Engineer: The target is beta-L-arabinobiosidase (hypBA2) from Bifidobacterium longum subsp. longum: TNVDSASKSTTNVAKDADVTGTTYAEKDTNYPAKNAVDGKTVMESFWGTKGSENKTDTLNIKFKDGKQKIDDIRLYFYQSSSSQTISGYAEPANYKLEYQKDDGTWAPIADQVRTPNYAGANYNRIQFTPVETTTIRVTFTPQAGMAVGVKEIEAYNT

The starting antibody Fv is: VH: QVQLVQSGAEVKKPGASVKVSCKAFGYTFTGHGLHWVRQAPGQGLEWVGWINPNSGDTNYAQKFQGRVTMTRDTSISTAYMELSRLRSDDTAVYYCARVRWGYDAFDIWGQGTMVTVSS VL: DIQMTQSPSSVSASVGDRVTIACRASESISSYLNWYQQRPGKAPQLLIYAASRLQSGVPSRFSGSGSGTDFTLTINSLQPEDFATYYCQQSYYYPWTFGGGTKLEIK

Structure prediction before any mutation:
Amino acid sequence: TNVDSASKSTTNVAKDADVTGTTYAEKDTNYPAKNAVDGKTVMESFWGTKGSENKTDTLNIKFKDGKQKIDDIRLYFYQSSSSQTISGYAEPANYKLEYQKDDGTWAPIADQVRTPNYAGANYNRIQFTPVETTTIRVTFTPQAGMAVGVKEIEAYNT
Amino acid sequence: QVQLVQSGAEVKKPGASVKVSCKAFGYTFTGHGLHWVRQAPGQGLEWVGWINPNSGDTNYAQKFQGRVTMTRDTSISTAYMELSRLRSDDTAVYYCARVRWGYDAFDIWGQGTMVTVSS
Amino acid sequence: DIQMTQSPSSVSASVGDRVTIACRASESISSYLNWYQQRPGKAPQLLIYAASRLQSGVPSRFSGSGSGTDFTLTINSLQPEDFATYYCQQSYYYPWTFGGGTKLEIK
């Protein structure tokens, strides 16, 4: 019997989404918000918050195909190392995931299972009770003295 | 079965330090944030700060900066809060509390530790 | 720091009454608003998280609503065991902050 493809999909619905960031890091045109949804997890394709004066910064992801059912988000962070050409980036101290309700207000995505539990240096998988939404947003609290770089955000219905 | 058990009541003089312990049972200690909240007699709740038990990283409310140190020992699933240069207005019940991911709420609280600061 | 203004500071009501407690944040906290019940001499216990979600084991007579800056806890059909102090708390920005509490007294 075929598994219902509407309830399980290999399609990343965040790819090429309409995305905006809240940070002033947009003055550095090499690390714009669109890099977080371009389907690339390479070093030079990330959204960066370096130079932000905000205590937190937020990435808003509006799905290109409208309302989607999702239950699985994958976050890929950029982390600077001594061998990297771009310095001052580390995974966030914390991140908050929200979805937009039909009335335009935001709610936390509840019942999250995070792997790893705290933000990992690269790959992070967050599984949760399915939500139906047009838009998700992620708010990052950086580590002291660091900026946050997001290589990719993916969203799936698994 | 999931619980946080705190050390017993303390009586201290002004200028001394106190170290309160909080032992976790029934869950993976390093998988959840561990926060400290205090309550002066007859008063409301006040957040002191938190520790990431996995990394040891901390975040303190500004009013406690320089006087509070939060640590943990992962081998015995125990968190500690040390408050120094005590004053009479530090008299309070000190709670540890666990945070659940996603909604960031205190879903498990310790029983509280009364710290009395008097001359 | 986010100020959480809770009202009323106390309320006296009868068993069976509907009680509403308000909580206002000094700036938007999205839906990161939690409600706790604290009985005399006990640690607080989580009632409502994410503004409106009921914690497991909490009776359905408790409900929460709101988003942004204005939030409400409602207790329908008040019971004798609901005598307690109620606190709201925001978890959107550090430092996390609490409302001043509402003491509920049963007539």

Analyst: Every structure and every effect on binding here comes from computation rather than experiment.

Engineer: Numbering each chain sequentially, the first trial is VH D57N, at a CDR-H2 aspartate with no stable target contact. What happens?

Analyst: It scores above the start and is kept. The asparagine only grazes target Q143, and VL S31 loses a hydrogen bond to the target W106 backbone, so the contacts don't explain the gain.

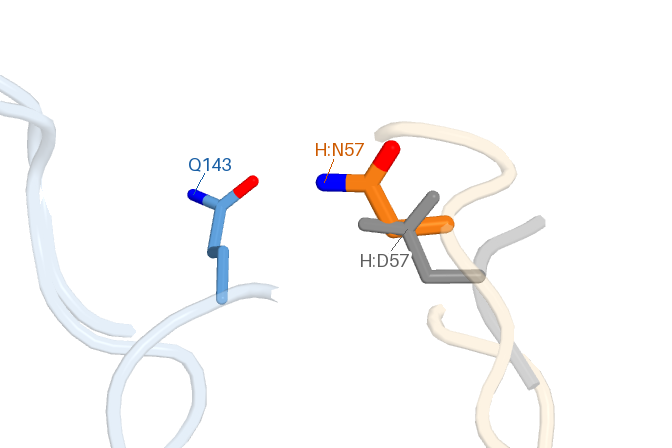
VH D57N beside target Q143, with the old side chain gray, the new one orange and target residues blue. These views use one predicted model apiece and draw its polar contacts as dashes; the discussion ignores those that don't recur across predictions.

Engineer: What about VH N52Y + VL Y32E? The asparagine rests against target Y118, the tyrosine against target K96, E98 and P108.

Analyst: The predicted effect is strongly negative, with no reliable pose. Putting an acid in place of a ring near target E98 could cost packing and add repulsion, though neither change is isolated.

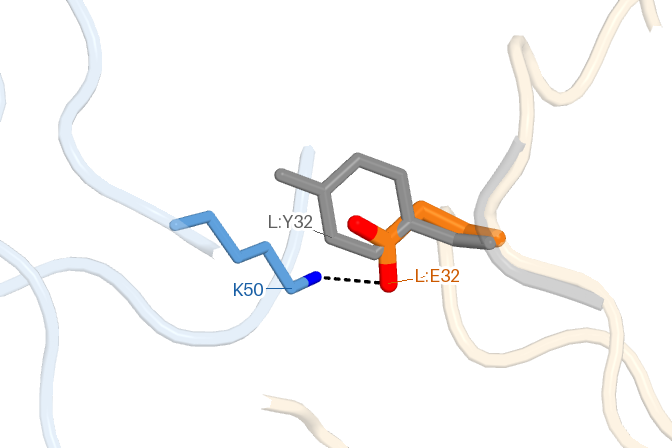
VL Y32E near target K50, with the old binder overlaid on the new pose.

Engineer: In VH G33A + VL W96Y, the glycine's backbone hydrogen-bonds to target Y118, while the CDR-L3 tryptophan has no consistent contact. How does the pair fare?

Analyst: It scores below the best design so far. VL Y96 hydrogen-bonds to target N94 and K96, but VH A33 lacks the glycine's bond and VL Y92 stops packing against target K96.

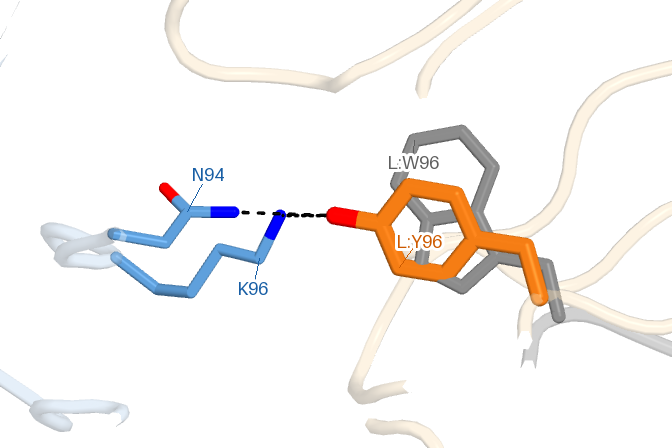
VL W96Y with target N94 and K96.

Engineer: And VL W96Y alone?

Analyst: That is expected to reduce affinity too. The tyrosine makes the same bonds, and VL Y92 again loses its packing against target K96. In this background, the polar gains may not repay the lost packing.

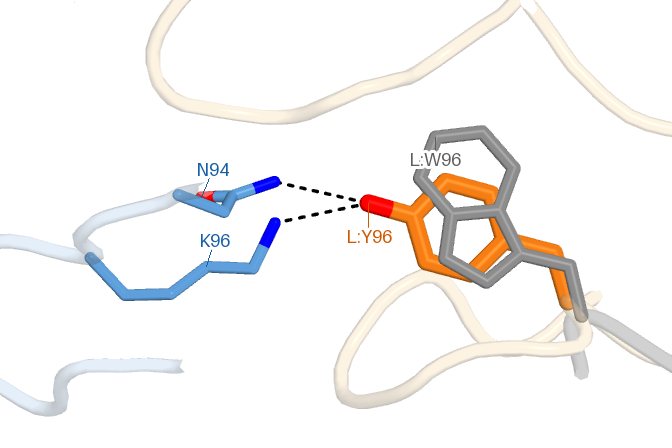
Target N94 and K96 beside VL W96Y.

Engineer: VL Y92 lies against target K96. What does VL Y92W do?

Analyst: It scores about level and isn't kept. The larger ring covers target K96 and T139, while neighbouring VL Y93 trades packing against target T56 for a hydrogen bond to target K55. These shifts may cancel.

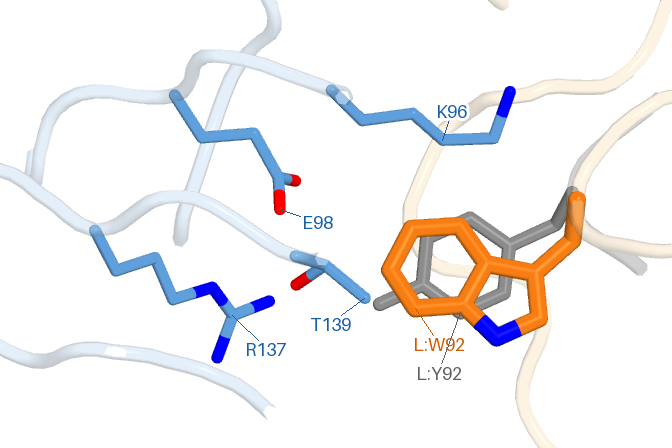
VL Y92W among target K96, E98, R137 and T139.

Engineer: How about VH G33Y+N57D+V99L? The glycine bonds to target Y118, the asparagine grazes target Q143, and the CDR-H3 valine has no regular partner.

Analyst: It scores far below the best design so far, and its placement is uncertain. A tyrosine may crowd the glycine's site, but the cause can't be separated out.

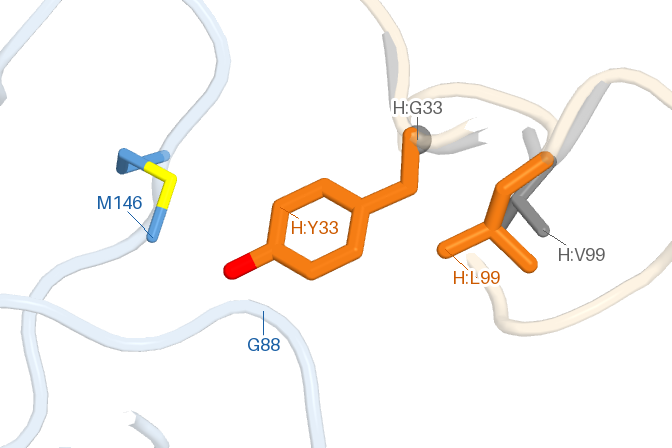
VH G33Y+V99L with target G88 and M146, the old binder superposed on the new pose.

Engineer: Take VH G102A + VL Y92W+W96Y. The CDR-H3 glycine skims target Q112 and R114, VL Y92 meets target K96, and VL W96 has no lasting contact.

Analyst: The predicted effect is slightly positive, and all three carry forward. VH A102 packs against target Q112. VL W92 covers target K96 and T139, with its backbone bonding to the lysine, while VL Y96 only brushes target N94 and K96. VH D104 loses its salt bridge to target K96. Since neither VL change helps alone, the alanine or the combination probably matters.

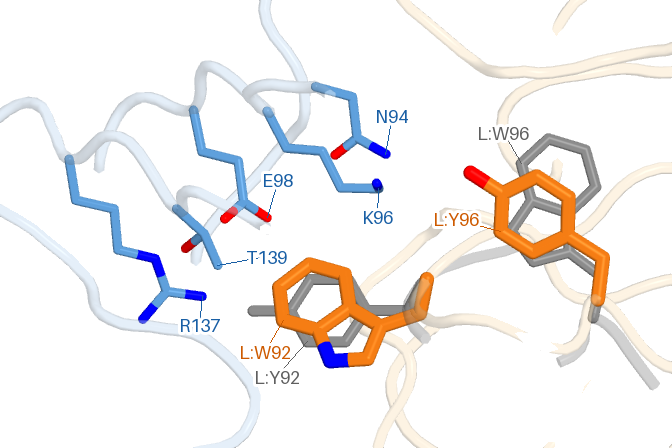
VL Y92W+W96Y with target N94, K96 and T139.

Engineer: What of VH W101M+Y103M+D104Y + VL R53F? In CDR-H3, the tryptophan contacts target N117 and Y118, the tyrosine meets target P108 and bonds to the target I109 and D111 backbone, and the aspartate grazes target N94. The CDR-L2 arginine salt-bridges target D111.

Analyst: It is expected to reduce affinity slightly, so it's dropped. VH M101 meets target Y118, VH M103 target P108 and A110, and VL F53 target A110. VH Y104 lies against target N94 and K96, bonding to target R114 and the target Y95 backbone. Perhaps this doesn't quite replace the salt bridge and the old tyrosine's bonds.

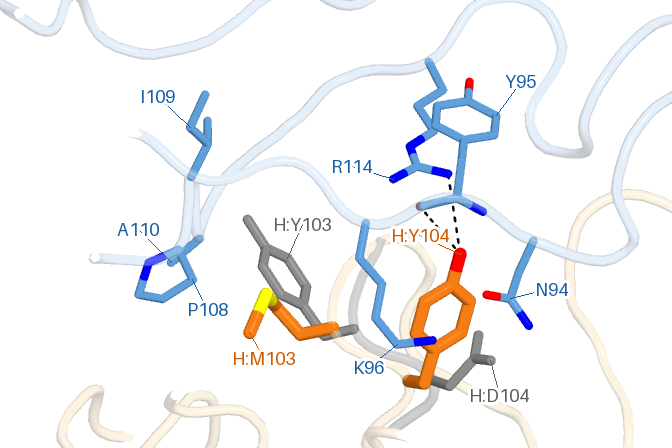
VH Y103M+D104Y with target N94, K96, P108, A110 and R114.

Engineer: Consider VH N54W+W101F+D104T + VL Y93W. The asparagine bonds to and rests on target Y118, the tryptophan contacts target N117 and Y118, and the aspartate skims target N94. The tyrosine touches target K55, T56 and T141.

Analyst: The predicted effect is large and negative. No trustworthy pose emerges, so contacts can't identify the cause.

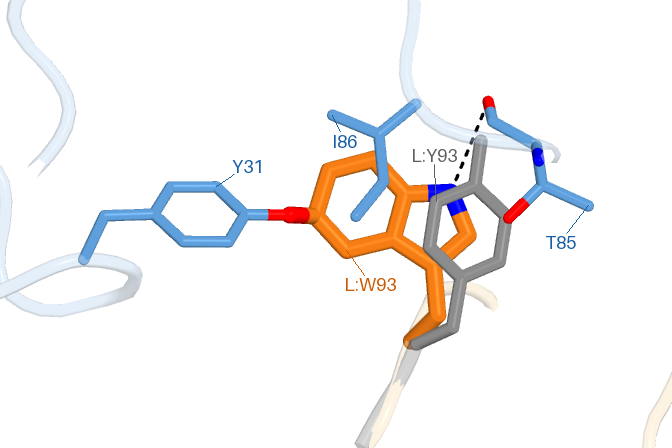
VL Y93W near target Y31, T85 and I86, with the old binder overlaid on the new pose.

Engineer: And VH G33A+V99I+R100W+W101Y + VL Y93T? The first three positions currently have no stable contact. VH W101 meets target N117 and Y118, and VL Y93 target K55, T56 and T141.

Analyst: This scores slightly above the best design so far and replaces it. VH Y101 keeps the tryptophan's partners, adding packing and a backbone hydrogen bond with target N94. VL T93 retains only target K55, and the other three stay disengaged. VH H32 bonds to target N117, and VH D104 regains its salt bridge to target K96. The loop may sit better, but no single change earns the credit.

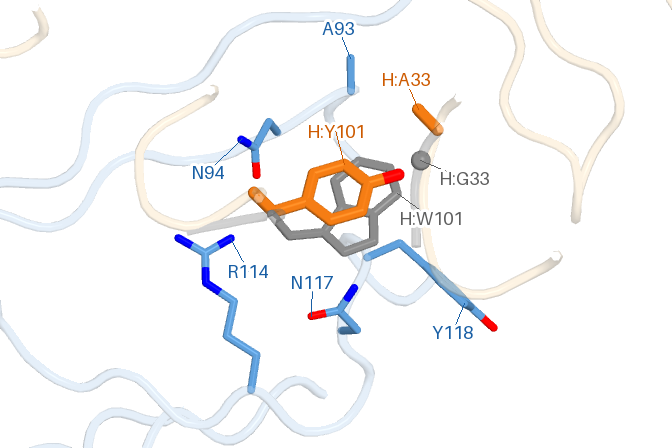
VH W101Y+G33A with target N94, N117 and Y118.

Engineer: What about VH H32Y+S55R+Y101H? The CDR-H1 histidine bonds to target N117, the serine has no regular partner, and the tyrosine contacts target N94, N117 and Y118.

Analyst: Predicted affinity is essentially unchanged, so nothing is kept. VH Y32 bonds to and packs against target N117, and VH R55 salt-bridges target E91. VH H101 stays on target N117 and Y118, with its backbone bond moving from target N94 to R114. Packing lost by VH N54 and Y103 may offset the additions.

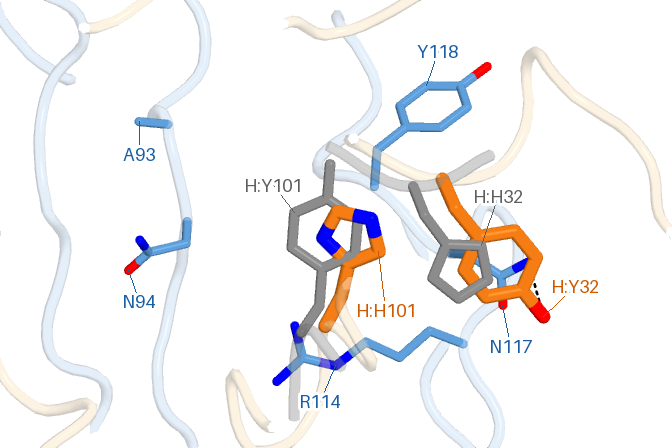
VH Y101H+H32Y with target R114, N117 and Y118.

Engineer: Suppose it's VH H32Y+Y101H + VL T93D, where the threonine rests against target K55?

Analyst: That scores below the best design so far. Both VH rings contact target N117. VL D93 salt-bridges target K55, but VL D1 loses its own bridge to that lysine. The extra acid may merely swap partners while being costly to strip of water, though it isn't tested alone.

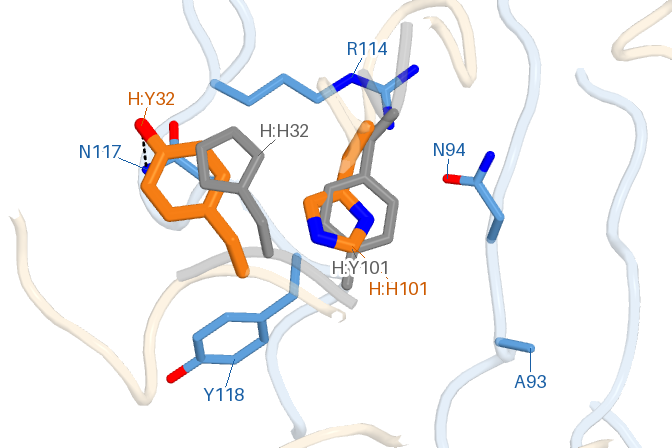
Target N94, N117 and Y118 around VH Y101H+H32Y.

Engineer: How does VH I99V + VL T93I do? The old isoleucine has no consistent contact, and the threonine touches target K55.

Analyst: The predicted effect is neutral, and neither is kept. VH V99 stays disengaged and VL I93 only brushes target K55 and T56, suggesting little to gain from a greasier side chain there.

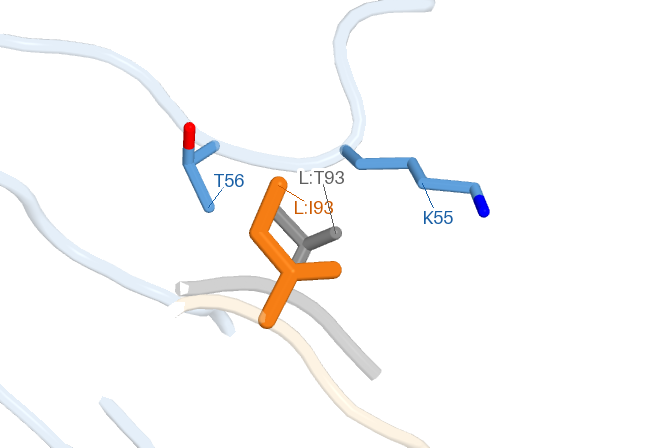
VL T93I beside target K55 and T56.

Engineer: And VH N52H+Y101H? The asparagine now lacks a stable contact, while the tyrosine meets target N94, N117 and Y118.

Analyst: It scores level with the best design so far, which stays. Both histidines reach target Y118, but VH N54 stops packing there, so one contact may simply replace another.

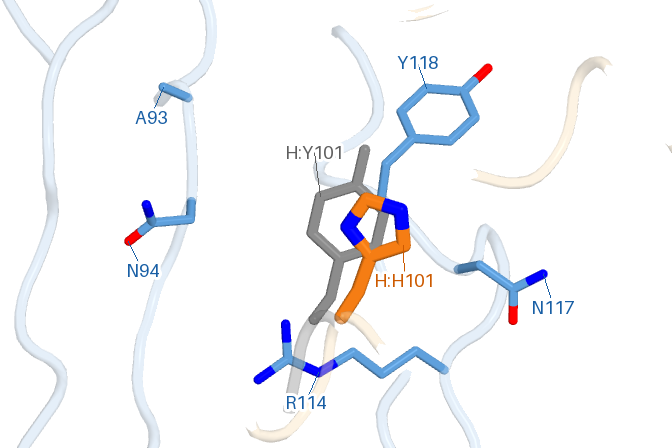
VH Y101H with target R114, N117 and Y118.

Engineer: What about VH Y101H + VL R53W, replacing that same tyrosine and the arginine paired with target D111?

Analyst: It is expected to enhance affinity slightly, and both carry forward. VL W53 spreads across target P108, I109 and A110. VH H101 rests on target N117 and Y118, with its backbone bonding to target R114. Earlier combinations containing this histidine bring no gain, which points tentatively to the tryptophan covering a nonpolar patch.

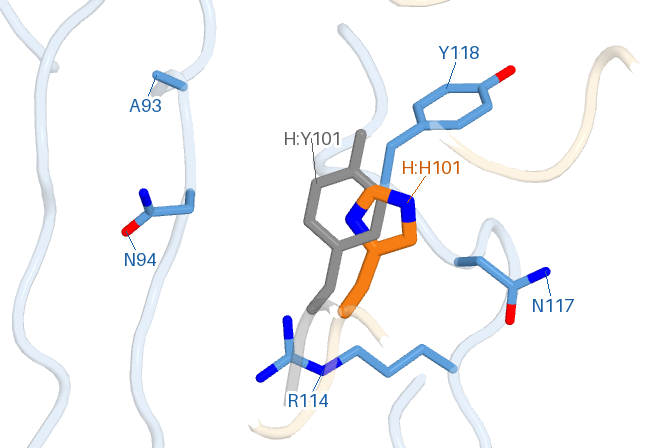
VH Y101H among target A93, N94, R114, N117 and Y118.

Engineer: In CDR-H1, take VH G31S+H32Y+A33F. The glycine's backbone bonds to target N117, the histidine bonds to and packs against it, and the alanine has no lasting contact.

Analyst: Predicted affinity hardly moves, so these are set aside. VH F33 reaches target Y118, but VH N54 loses its packing there. VH S31 and Y32 touch target N117 without the old hydrogen bonds. It looks like an even trade.

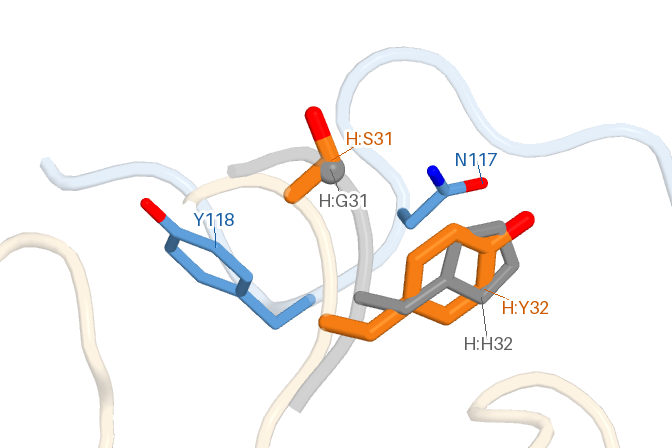
VH H32Y+G31S with target N117 and Y118.

Engineer: How about VH I99V+H101N + VL W53R? The isoleucine has no regular partner, the histidine engages target R114, N117 and Y118, and the tryptophan covers target P108 through A110.

Analyst: It scores far below the best design so far. VL R53 regains target D111, but neither VH V99 nor N101 holds a contact. The valine and arginine are tolerated in earlier designs, so losing the ring at VH 101 is the likeliest cause.

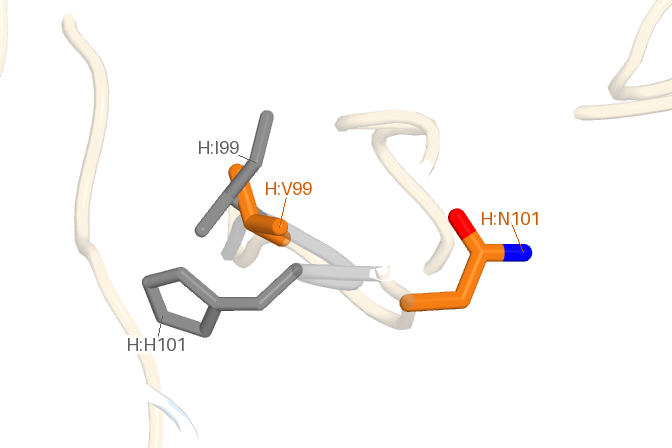
VH H101N+I99V, with the old binder overlaid on the new pose and no target residue close enough to draw.

Engineer: And VH H101Y + VL Y32D? The histidine has those same partners, and the CDR-L1 tyrosine lies against target K96, E98 and P108.

Analyst: This is expected to reduce affinity sharply, and it yields no dependable pose. Tyrosine is tolerated at VH 101 earlier, so suspicion falls on again exchanging the VL ring for an acid near target E98.

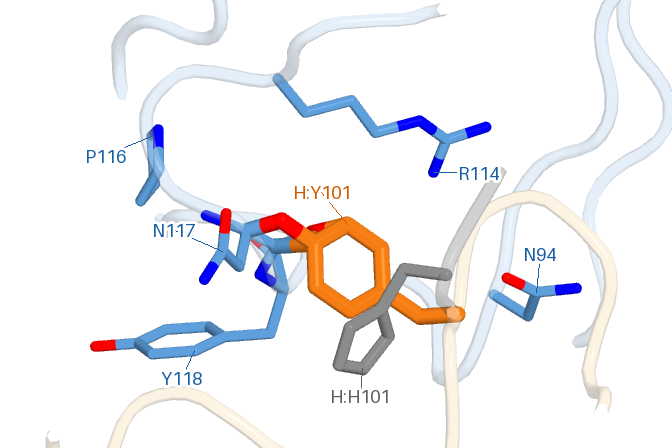
VH H101Y with target N94, R114, N117 and Y118.

Engineer: What does VH T30M+G31F + VL W92H do? The threonine skims target Y118, the glycine's backbone bonds to target N117, and the tryptophan covers target K96 and T139.

Analyst: The predicted effect is strongly negative, with the pose unresolved. Crowding in CDR-H1 or reduced cover over target K96 could contribute, but there are no reliable contacts to decide.

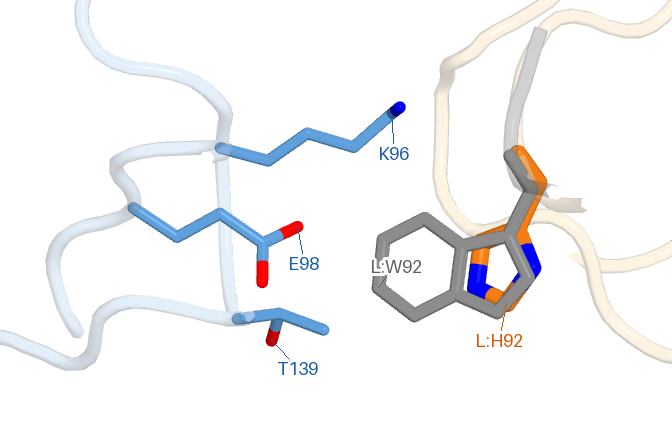
VL W92H with target K96, E98 and T139.

Engineer: Which design is best overall?

Analyst: It carries VH G33A+D57N+V99I+R100W+W101H+G102A and VL R53W+Y92W+Y93T+W96Y, and scores far above the start with a confidently predicted interface. Its sequence is: VH: QVQLVQSGAEVKKPGASVKVSCKAFGYTFTGHALHWVRQAPGQGLEWVGWINPNSGNTNYAQKFQGRVTMTRDTSISTAYMELSRLRSDDTAVYYCARIWHAYDAFDIWGQGTMVTVSS VL: DIQMTQSPSSVSASVGDRVTIACRASESISSYLNWYQQRPGKAPQLLIYAASWLQSGVPSRFSGSGSGTDFTLTINSLQPEDFATYYCQQSWTYPYTFGGGTKLEIK

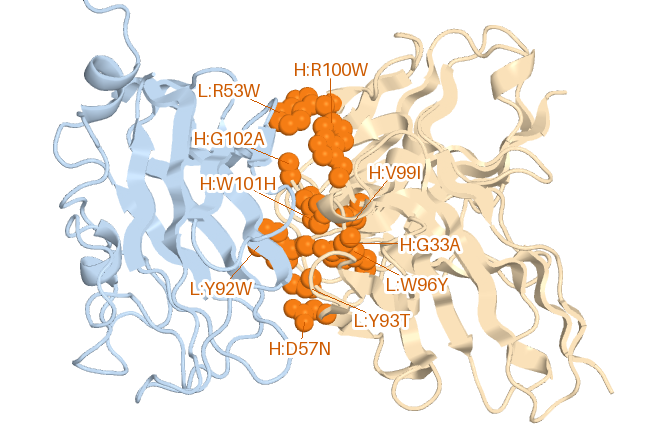
The final complex, with the target pale blue, the binder pale orange and side chains that differ from the start as orange spheres.

Engineer: So what does this target want from a binder?

Analyst: The predictions favor aromatic packing supported by polar contacts. Around target K96, that means rings at VL 32 and 92, with tyrosine or tryptophan serving at 92, plus a backbone bond from VL S91 and a salt bridge from VH D104. Target N117 and Y118 suit a ring at VH 101, whether tryptophan, tyrosine or histidine, with hydrogen bonds from VH G31, H32 and N54.

Along target P108 through Q112, the favored design has tryptophan at VL 53, alanine at VH 102 and a tyrosine at VH 103 that bonds to the target backbone. Asparagine is preferred to aspartate at VH 57, the only gain traced to a single change.

The predictions disfavor VL W96Y on its own and, judging from combined changes, acids at VL 32 or 93 and loss of the VH 101 ring. An added hydrogen bond or salt bridge often brings no predicted gain when existing contacts are lost alongside it.